# A minibinder against a plasmid stabilization protein

## The starting interface

We began with a minibinder of 77 residues whose fourth strand paired with a strand of its target, a plasmid stabilization protein from the Bacteroidota/Chlorobiota group. All structures and binding effects here came from prediction, so they were presumably sensible estimates, but nothing was measured.

Starting design: MSVEERAAELIREALEIDPPRLIFDLDISFEDAEIILRIAARRYPGIIAEYHPDEGGEVYLMSIIGGRLSVARVVPD

Target: MYSIEVKKSALKELAQITLPYSRKIVEAIDNLATNPRPEGVKKLKGEEAFRIRVADYRIIYTIEDVIKIVEVQRIRHRKDAYKG

Modelled complex:
């Protein structure tokens, strides 16, 4: 089972997202602890990161298999891909 | 103050934030934070909590998912 870490900025992004999407996102993040490469995951080009989709949101995260850590980097609406 | 009275106070404060979330600060133990979060999640499913166990230190994201406590460590950018 992997440990889940979340960047402070990703937490702030999550905190701005309303129900039901915030709940769905939290559930998807939690599921990464037992399955860090779920169906539909994509590896991003130019970055050592993975992306999953939850509704219109993208969750961008990294996987460190040796120490079993998943770190959530960003949570972005598909139209807001460039935000910080 | 009882845990139930503390829960009512913190839930009221959480609802003043849009969208609602619980903020647990230095005066709340992790055990009490879990109890309060479980009380809140019964009425407000999907509510998230930030747990700040020390000043300027580590922060944890807490939630109840399928009756289970989910905890993630919040790390600096």
């Amino acid at each position: 089972m992997y440990s889940i870490e979340v960047k402070k900025s990703a937490l702030k992004e999550l905190a701005q997202i309303t129900l039901p999407y915030s709940r769905k996102i939290v559930e998807a993040i939690d599921n990464l602890a037992t399955n860090p490469r779920p169906e539909g995951v994509k590896k991003l080009k130019g970055e050592e990161a993975f992306r999953i989709r939850v509704a219109d949101y993208r969750i961008i995260y990294t996987i460190e298999d040796v120490i079993k850590i998943v770190e959530v980097q960003r949570i972005r609406h598909r139209k807001d891909a460039y935000k910080g | 103050m009882s845990v139930e009275e503390r829960a009512a106070e913190l839930i009221r404060e959480a609802l003043e934030i849009d969208p609602p979330r619980l903020i647990f600060d230095l005066d709340i133990s992790f055990e009490d934070a879990e109890i309060i979060l479980r009380i809140a999640a019964r009425r407000y499913p999907g509510i998230i909590a930030e747990y700040h166990p020390d000043e300027g230190g580590e922060v944890y994201l807490m939630s109840i998912i399928g009756g289970r406590l989910s905890v993630a460590r919040v790390v600096p950018d």

The binder's Arg73 and Val75 made backbone hydrogen bonds to the target's Ile4, Val6 and Lys8. Its second and third strands covered the target's helices, while its Arg68 and Ser70 met the target's Asp30. Every substitution below was made in the binder.

## The paired strand and its neighbors

The first trial put asparagine in place of Ser70, leucine in place of Ala72 and serine in place of Asp77. Computed binding went down sharply. No reliable placement emerged, so the cause stayed open, but the original residues had engaged the target's Asp30, Ile4 and Ser9, respectively.

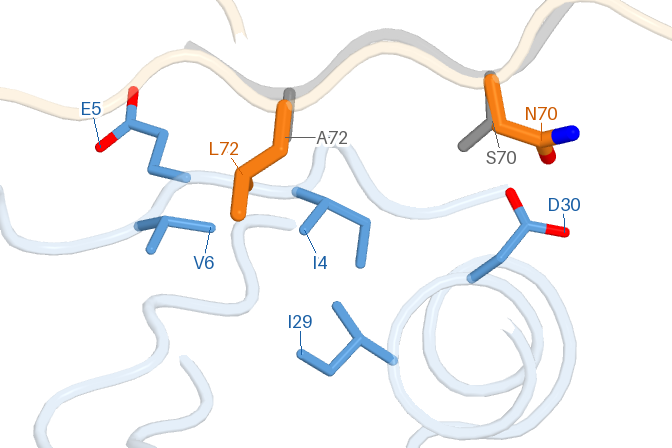
Leucine in place of Ala72 and asparagine in place of Ser70, overlaid on the earlier pose, with old side chains gray, new ones orange and target residues, including Ile4 and Asp30, blue. These views use one predicted model apiece and draw its polar contacts as dashes; the text goes by what most predictions agree on, which may be fewer bonds.

Next came isoleucine in place of Leu10 and glutamate in place of Val59. Predicted affinity increased, and this became the best design so far. Position 10, in the first helix, had no lasting contact either way. On the third strand, Val59 had also lacked a partner, but glutamate lay against the target's Lys8 and formed a salt bridge. That charge pair probably explained the gain, although the binder's Pro19 lost touch with the target's Ala15.

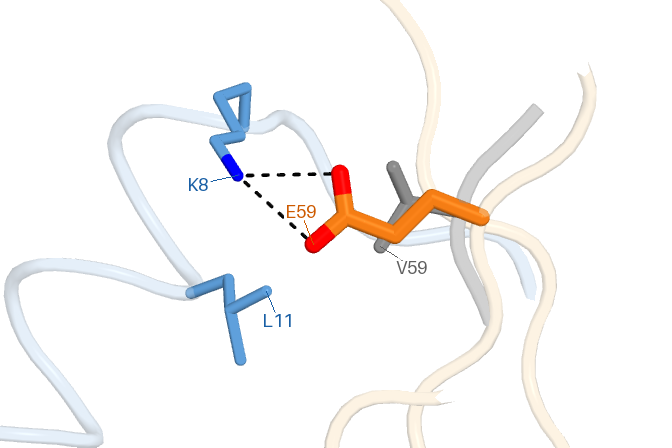
Glutamate in place of Val59, with the target's Lys8 and Leu11.

With leucine in place of Ile47 and alanine in place of Val75, the design was a poorer predicted binder. Loop position 47 stayed out of steady contact. Alanine preserved the backbone pairing but gave up valine's packing against the target's Glu5, Lys7 and Glu71, suggesting that a lone methyl group was too small here.

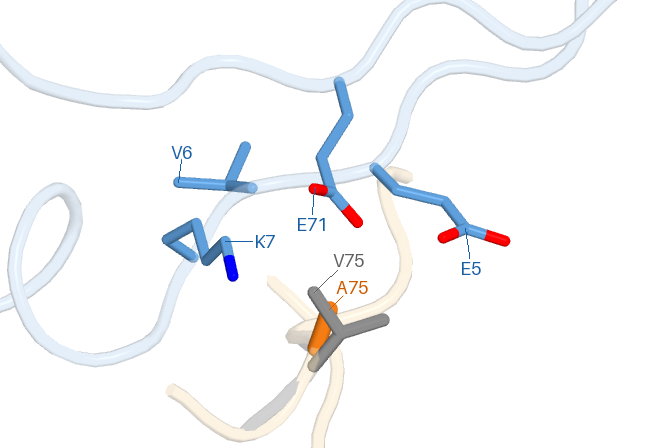
Alanine in place of Val75, with the target's Glu5, Lys7 and Glu71.

The fourth trial combined alanine in place of Glu31, tryptophan in place of Tyr51 and methionine in place of Glu59. The modelled interface deteriorated. Only position 59 consistently touched the target. Methionine rested against the target's Lys8 and Leu11 but could form no salt bridge, which supported the idea that the charge mattered.

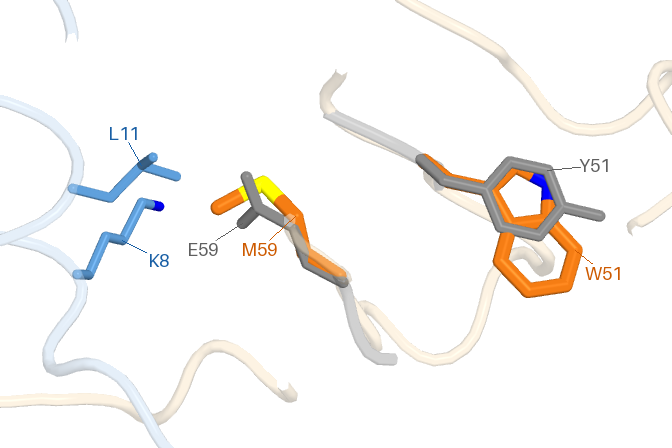
Methionine in place of Glu59 and tryptophan in place of Tyr51, with the target's Lys8 and Leu11.

Methionine in place of Glu50, together with threonine in place of Val75, left computed binding essentially level, and neither was kept. On the second strand, methionine retained contact with the target's Leu11 and reached its Ala15. Threonine, shaped like valine but carrying a hydroxyl, traded packing against the target's Lys7 and Glu71 for a hydrogen bond to that glutamate. Gains and losses may have cancelled.

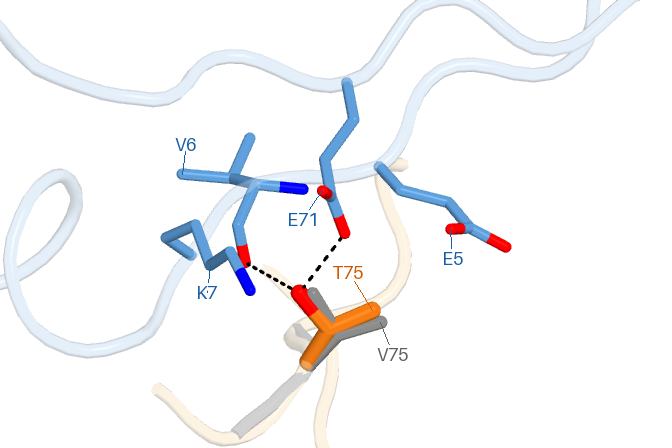
Threonine in place of Val75, with the target's Glu5, Lys7 and Glu71.

## The sheet face and flanking loops

The sixth trial introduced methionine in place of Pro45 and valine in place of Ile48. Predicted affinity decreased. Loop position 45 only grazed the target in either form. On the second strand, Ile48 had nestled against the target's Leu14, whereas the shorter valine merely brushed its Val26. The lost hydrophobic packing was the likelier cause.

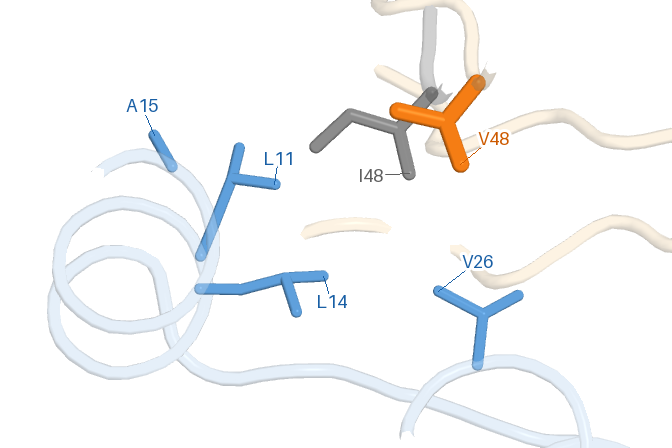
Valine in place of Ile48, with the target's Leu14 and Val26.

Then came tryptophan in place of Glu50, valine in place of Ser63 and methionine in place of Ile65. Predicted affinity hardly moved, so the best design so far stood. Tryptophan added contact with the target's Lys8, and valine sat more firmly against its Val26, but methionine lost contact with its Asp30. The extra bulk brought no evident net benefit.

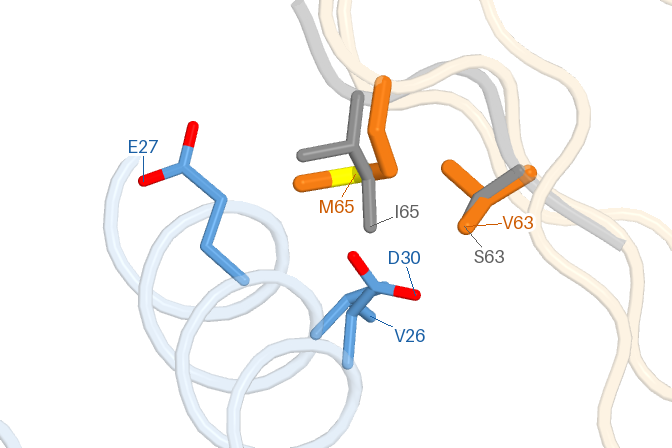
Methionine in place of Ile65 and valine in place of Ser63, with the target's Val26, Glu27 and Asp30.

Threonine in place of Ile65 and aspartate in place of Val74 were expected to reduce affinity greatly. The complex could not be placed with confidence. Val74 had leaned on the target's Lys8 and Leu11, and burying a charge beside that leucine could have been costly. Threonine also offered less nonpolar surface to the helix bearing the target's Val26.

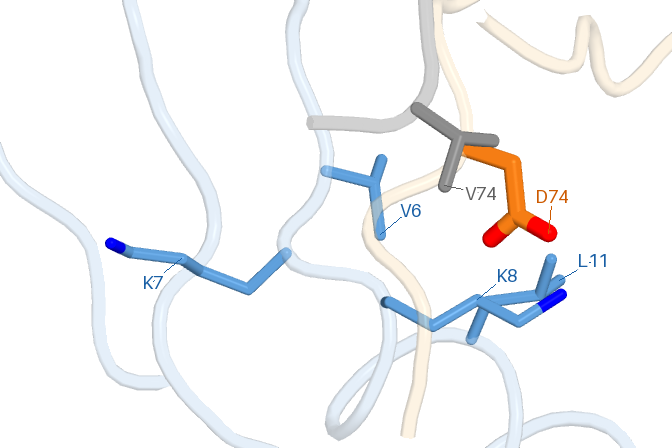
Aspartate in place of Val74, overlaid on the earlier pose, with the target's Lys8 and Leu11.

With isoleucine in place of Arg21 and glutamate in place of Asp77, computed binding went down. In its loop, isoleucine only skimmed the target's Ala15, where arginine had packed. At the binder's tail, the longer glutamate kept a hydrogen bond to the target's Ser9 but lost the one to that residue's backbone. Either loss could have contributed.

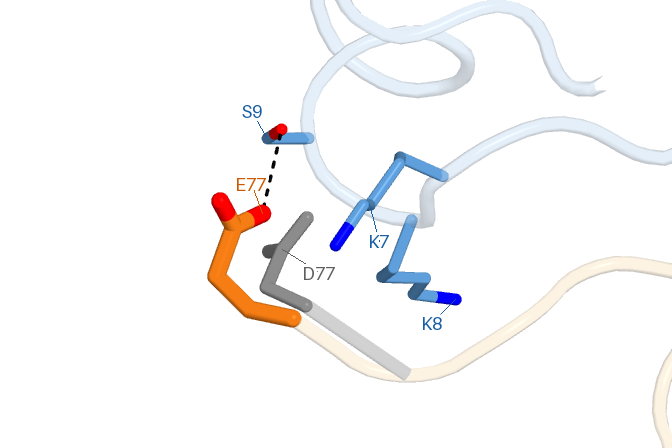
Glutamate in place of Asp77, with the target's Lys7, Lys8 and Ser9.

The tenth trial put alanine in place of Pro19, phenylalanine in place of Leu61 and isoleucine in place of Arg73. It gave a far poorer predicted binder, with no dependable pose. Pro19 had touched the target's Gln16 and Thr18, and Arg73 had formed a salt bridge with the target's Glu5 that isoleucine could not make. Phenylalanine might also have crowded the target's Leu11, where leucine had fitted.

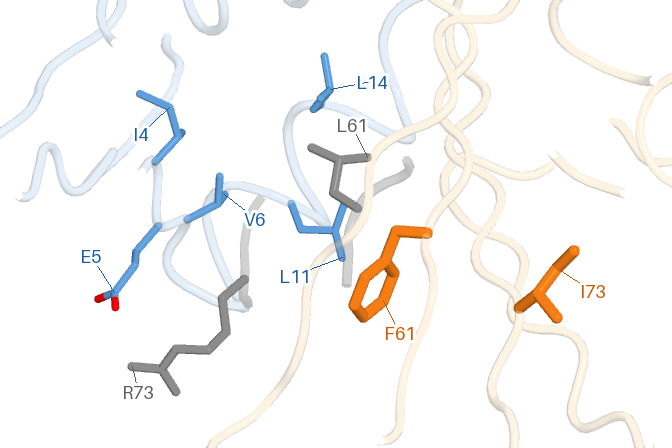
Isoleucine in place of Arg73 and phenylalanine in place of Leu61, overlaid on the earlier pose, with the target's Glu5 and Leu11.

Leucine in place of Ile17, threonine in place of Ser63 and valine in place of Ile65 followed. The modelled interface improved, and all three were carried forward. Loop position 17 made no regular contact. On the third strand, threonine took up packing against the target's Val26, while valine released that residue and stayed on the target's Glu27 and Asp30. The binder's Pro19 also regained the target's Ala15. Threonine and valine branch near the backbone, which suits strands, and they may have shared this surface more comfortably.

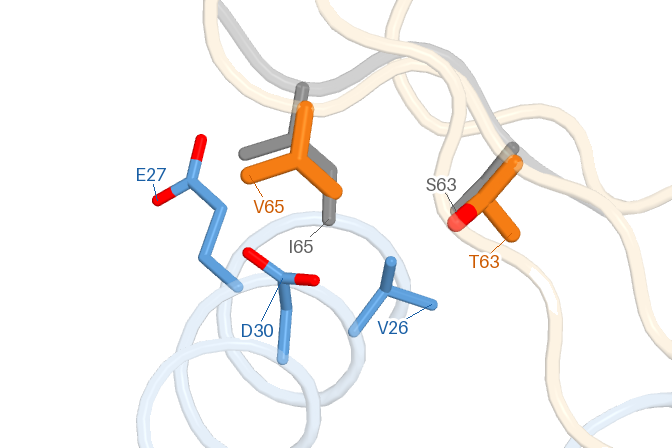
Valine in place of Ile65 and threonine in place of Ser63, with the target's Val26, Glu27 and Asp30.

## The polar rim and the second strand

The twelfth trial brought glutamine in place of Arg68, lysine in place of Arg73 and valine in place of Asp77. Predicted affinity decreased steeply, and the binder's position became uncertain. Glutamine removed the charge that had paired with the target's Asp30, and valine's side chain could not hydrogen-bond to its Ser9. Lysine stayed positive, but whether it reached the target's Glu5 was unknown.

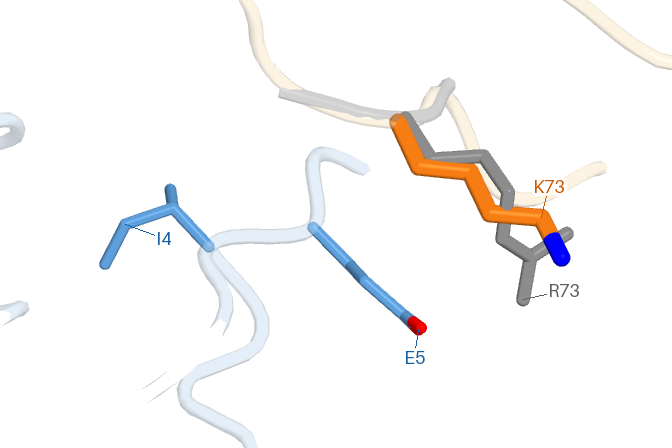
Lysine in place of Arg73, with the target's Ile4 and Glu5.

Glutamate in place of Ile39, methionine in place of Ile47 and methionine in place of Glu50 were together expected to enhance affinity, giving a new best design so far. Positions 39 and 47 had no stable contacts. Met50 touched the target's Leu11 as glutamate had, plausibly as a more suitable nonpolar partner. Elsewhere, the binder's Tyr44 gained a hydrogen bond to the backbone of the target's Leu19, and the binder's Glu59 renewed its packing against the target's Lys8. Since Met50 had also appeared in a neutral trial, it could not take sole credit.

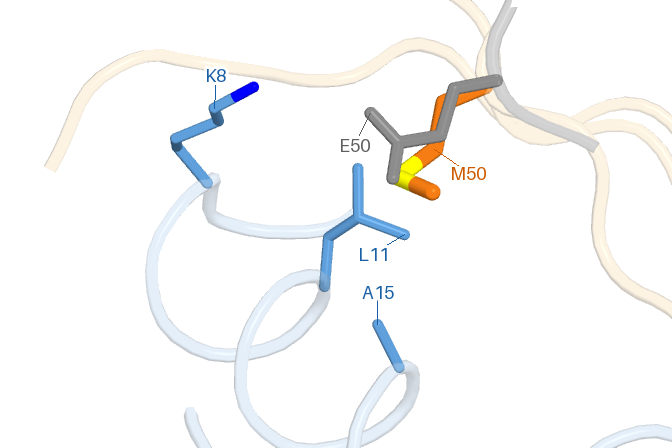
Methionine in place of Glu50, with the target's Lys8, Leu11 and Ala15.

With aspartate in place of Ser70 and glycine in place of Asp77, computed binding went far down. No trustworthy arrangement was found. Ser70 had hydrogen-bonded to the target's Asp30, so an acid there risked repulsion, while glycine left no side chain for the target's Ser9.

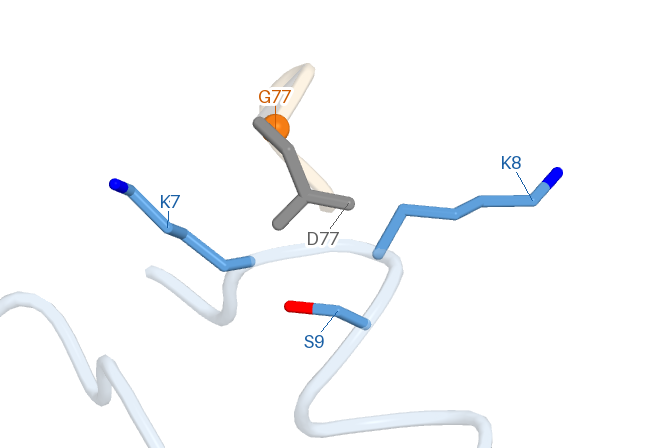
Glycine in place of Asp77, with the target's Lys7, Lys8 and Ser9.

Aspartate in place of Ser70 then returned, this time with asparagine in place of Asp77. The modelled interface deteriorated severely, but now we could inspect it. Asparagine preserved the contacts with the target's Ser9, whereas the binder's Asp70 sat close to the like charge of the target's Asp30. The binder's Tyr44 and Pro19 also lost the target's Leu19 and Thr18, respectively. Repulsion between the acids was a likely explanation for both trials.

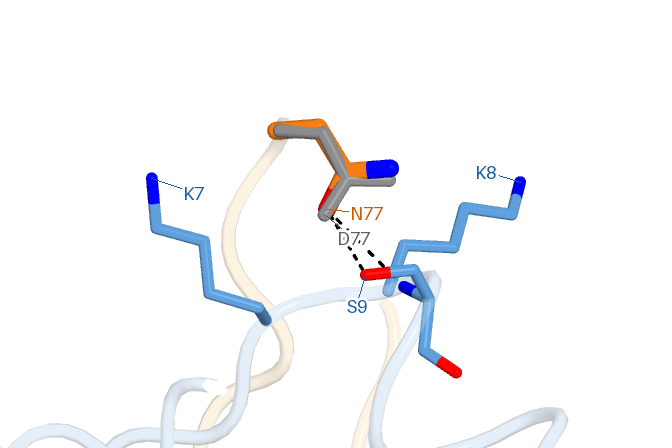
Asparagine in place of Asp77, with the target's Lys7, Lys8 and Ser9.

Tyrosine in place of Met50, isoleucine in place of Arg68 and leucine in place of Ala72 made a much poorer predicted binder. Tyrosine added packing against the target's Ala15, and leucine against its Val6, but the salt bridge to its Asp30 vanished. The binder's Pro45, Ile48 and Val65 lost packing too. The missing charge, or larger side chains shifting the fit, may have outweighed the additions.

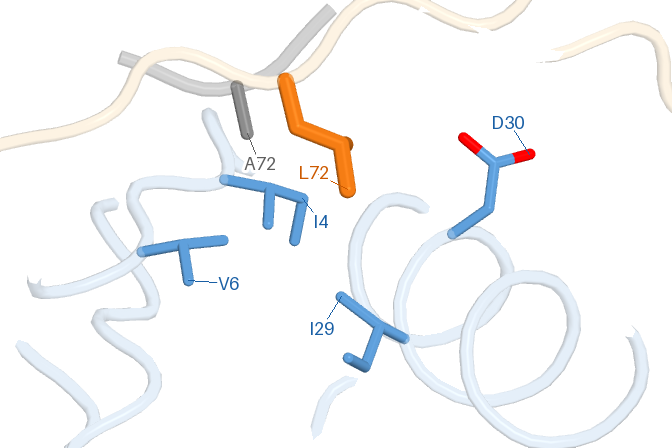
Leucine in place of Ala72, with the target's Ile4, Val6, Ile29 and Asp30.

Another trial combined tyrosine in place of Val65, leucine in place of Arg68 and proline in place of Asp77. Predicted affinity decreased greatly, leaving no credible pose to examine. The substitutions removed the positive partner of the target's Asp30 and the polar partner of its Ser9, and tyrosine may have been too large beside its Glu27.

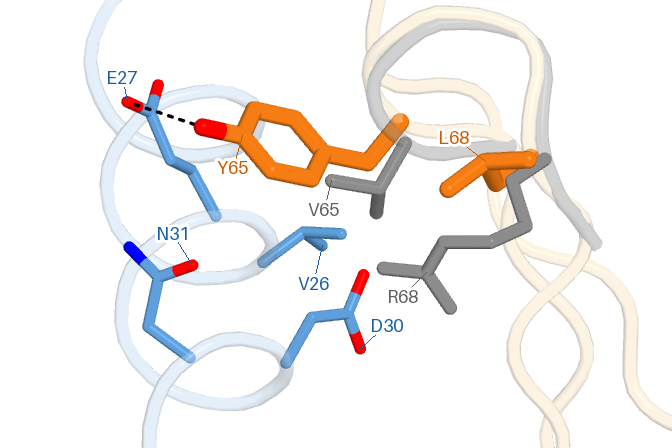
Tyrosine in place of Val65 and leucine in place of Arg68, with the target's Val26, Glu27 and Asp30.

## The whole interface

The overall best design came from the thirteenth trial and was a far better predicted binder than the start. It had acquired Ile10, Leu17, Glu39, Met47, Met50, Glu59, Thr63 and Val65, and its interface was modelled with confidence.

Final design: MSVEERAAEIIREALELDPPRLIFDLDISFEDAEIILREAARRYPGMIAMYHPDEGGEEYLMTIVGGRLSVARVVPD

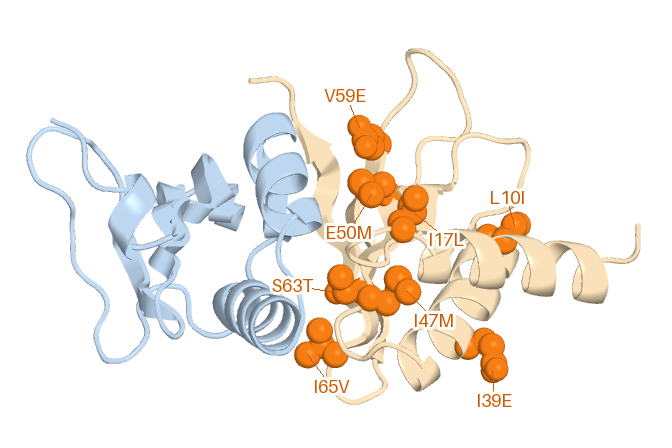
The final complex, with the target pale blue, the binder pale orange and side chains that differ from the start as orange spheres.

So what did this target want? Substitutions always came in groups, so each preference was an inference. The predictions favored a binder strand paired through positions 73 and 75, with arginine at 73 facing the target's Glu5, a small residue at 72 and valine-sized side chains at 74 and 75. They favored nonpolar binder residues at 48, 50 and 61 over the target's Leu11 and Leu14, and compact branched ones at 63 and 65.

Around that core, the predictions favored matching polar partners: an acid at 59 for the target's Lys8, aspartate at 77 for its Ser9, and arginine at 68 with serine at 70 for its Asp30. They argued against trimming binder positions 48 or 75, placing an acid at 70 or 74, and trading salt bridges for extra hydrophobic bulk.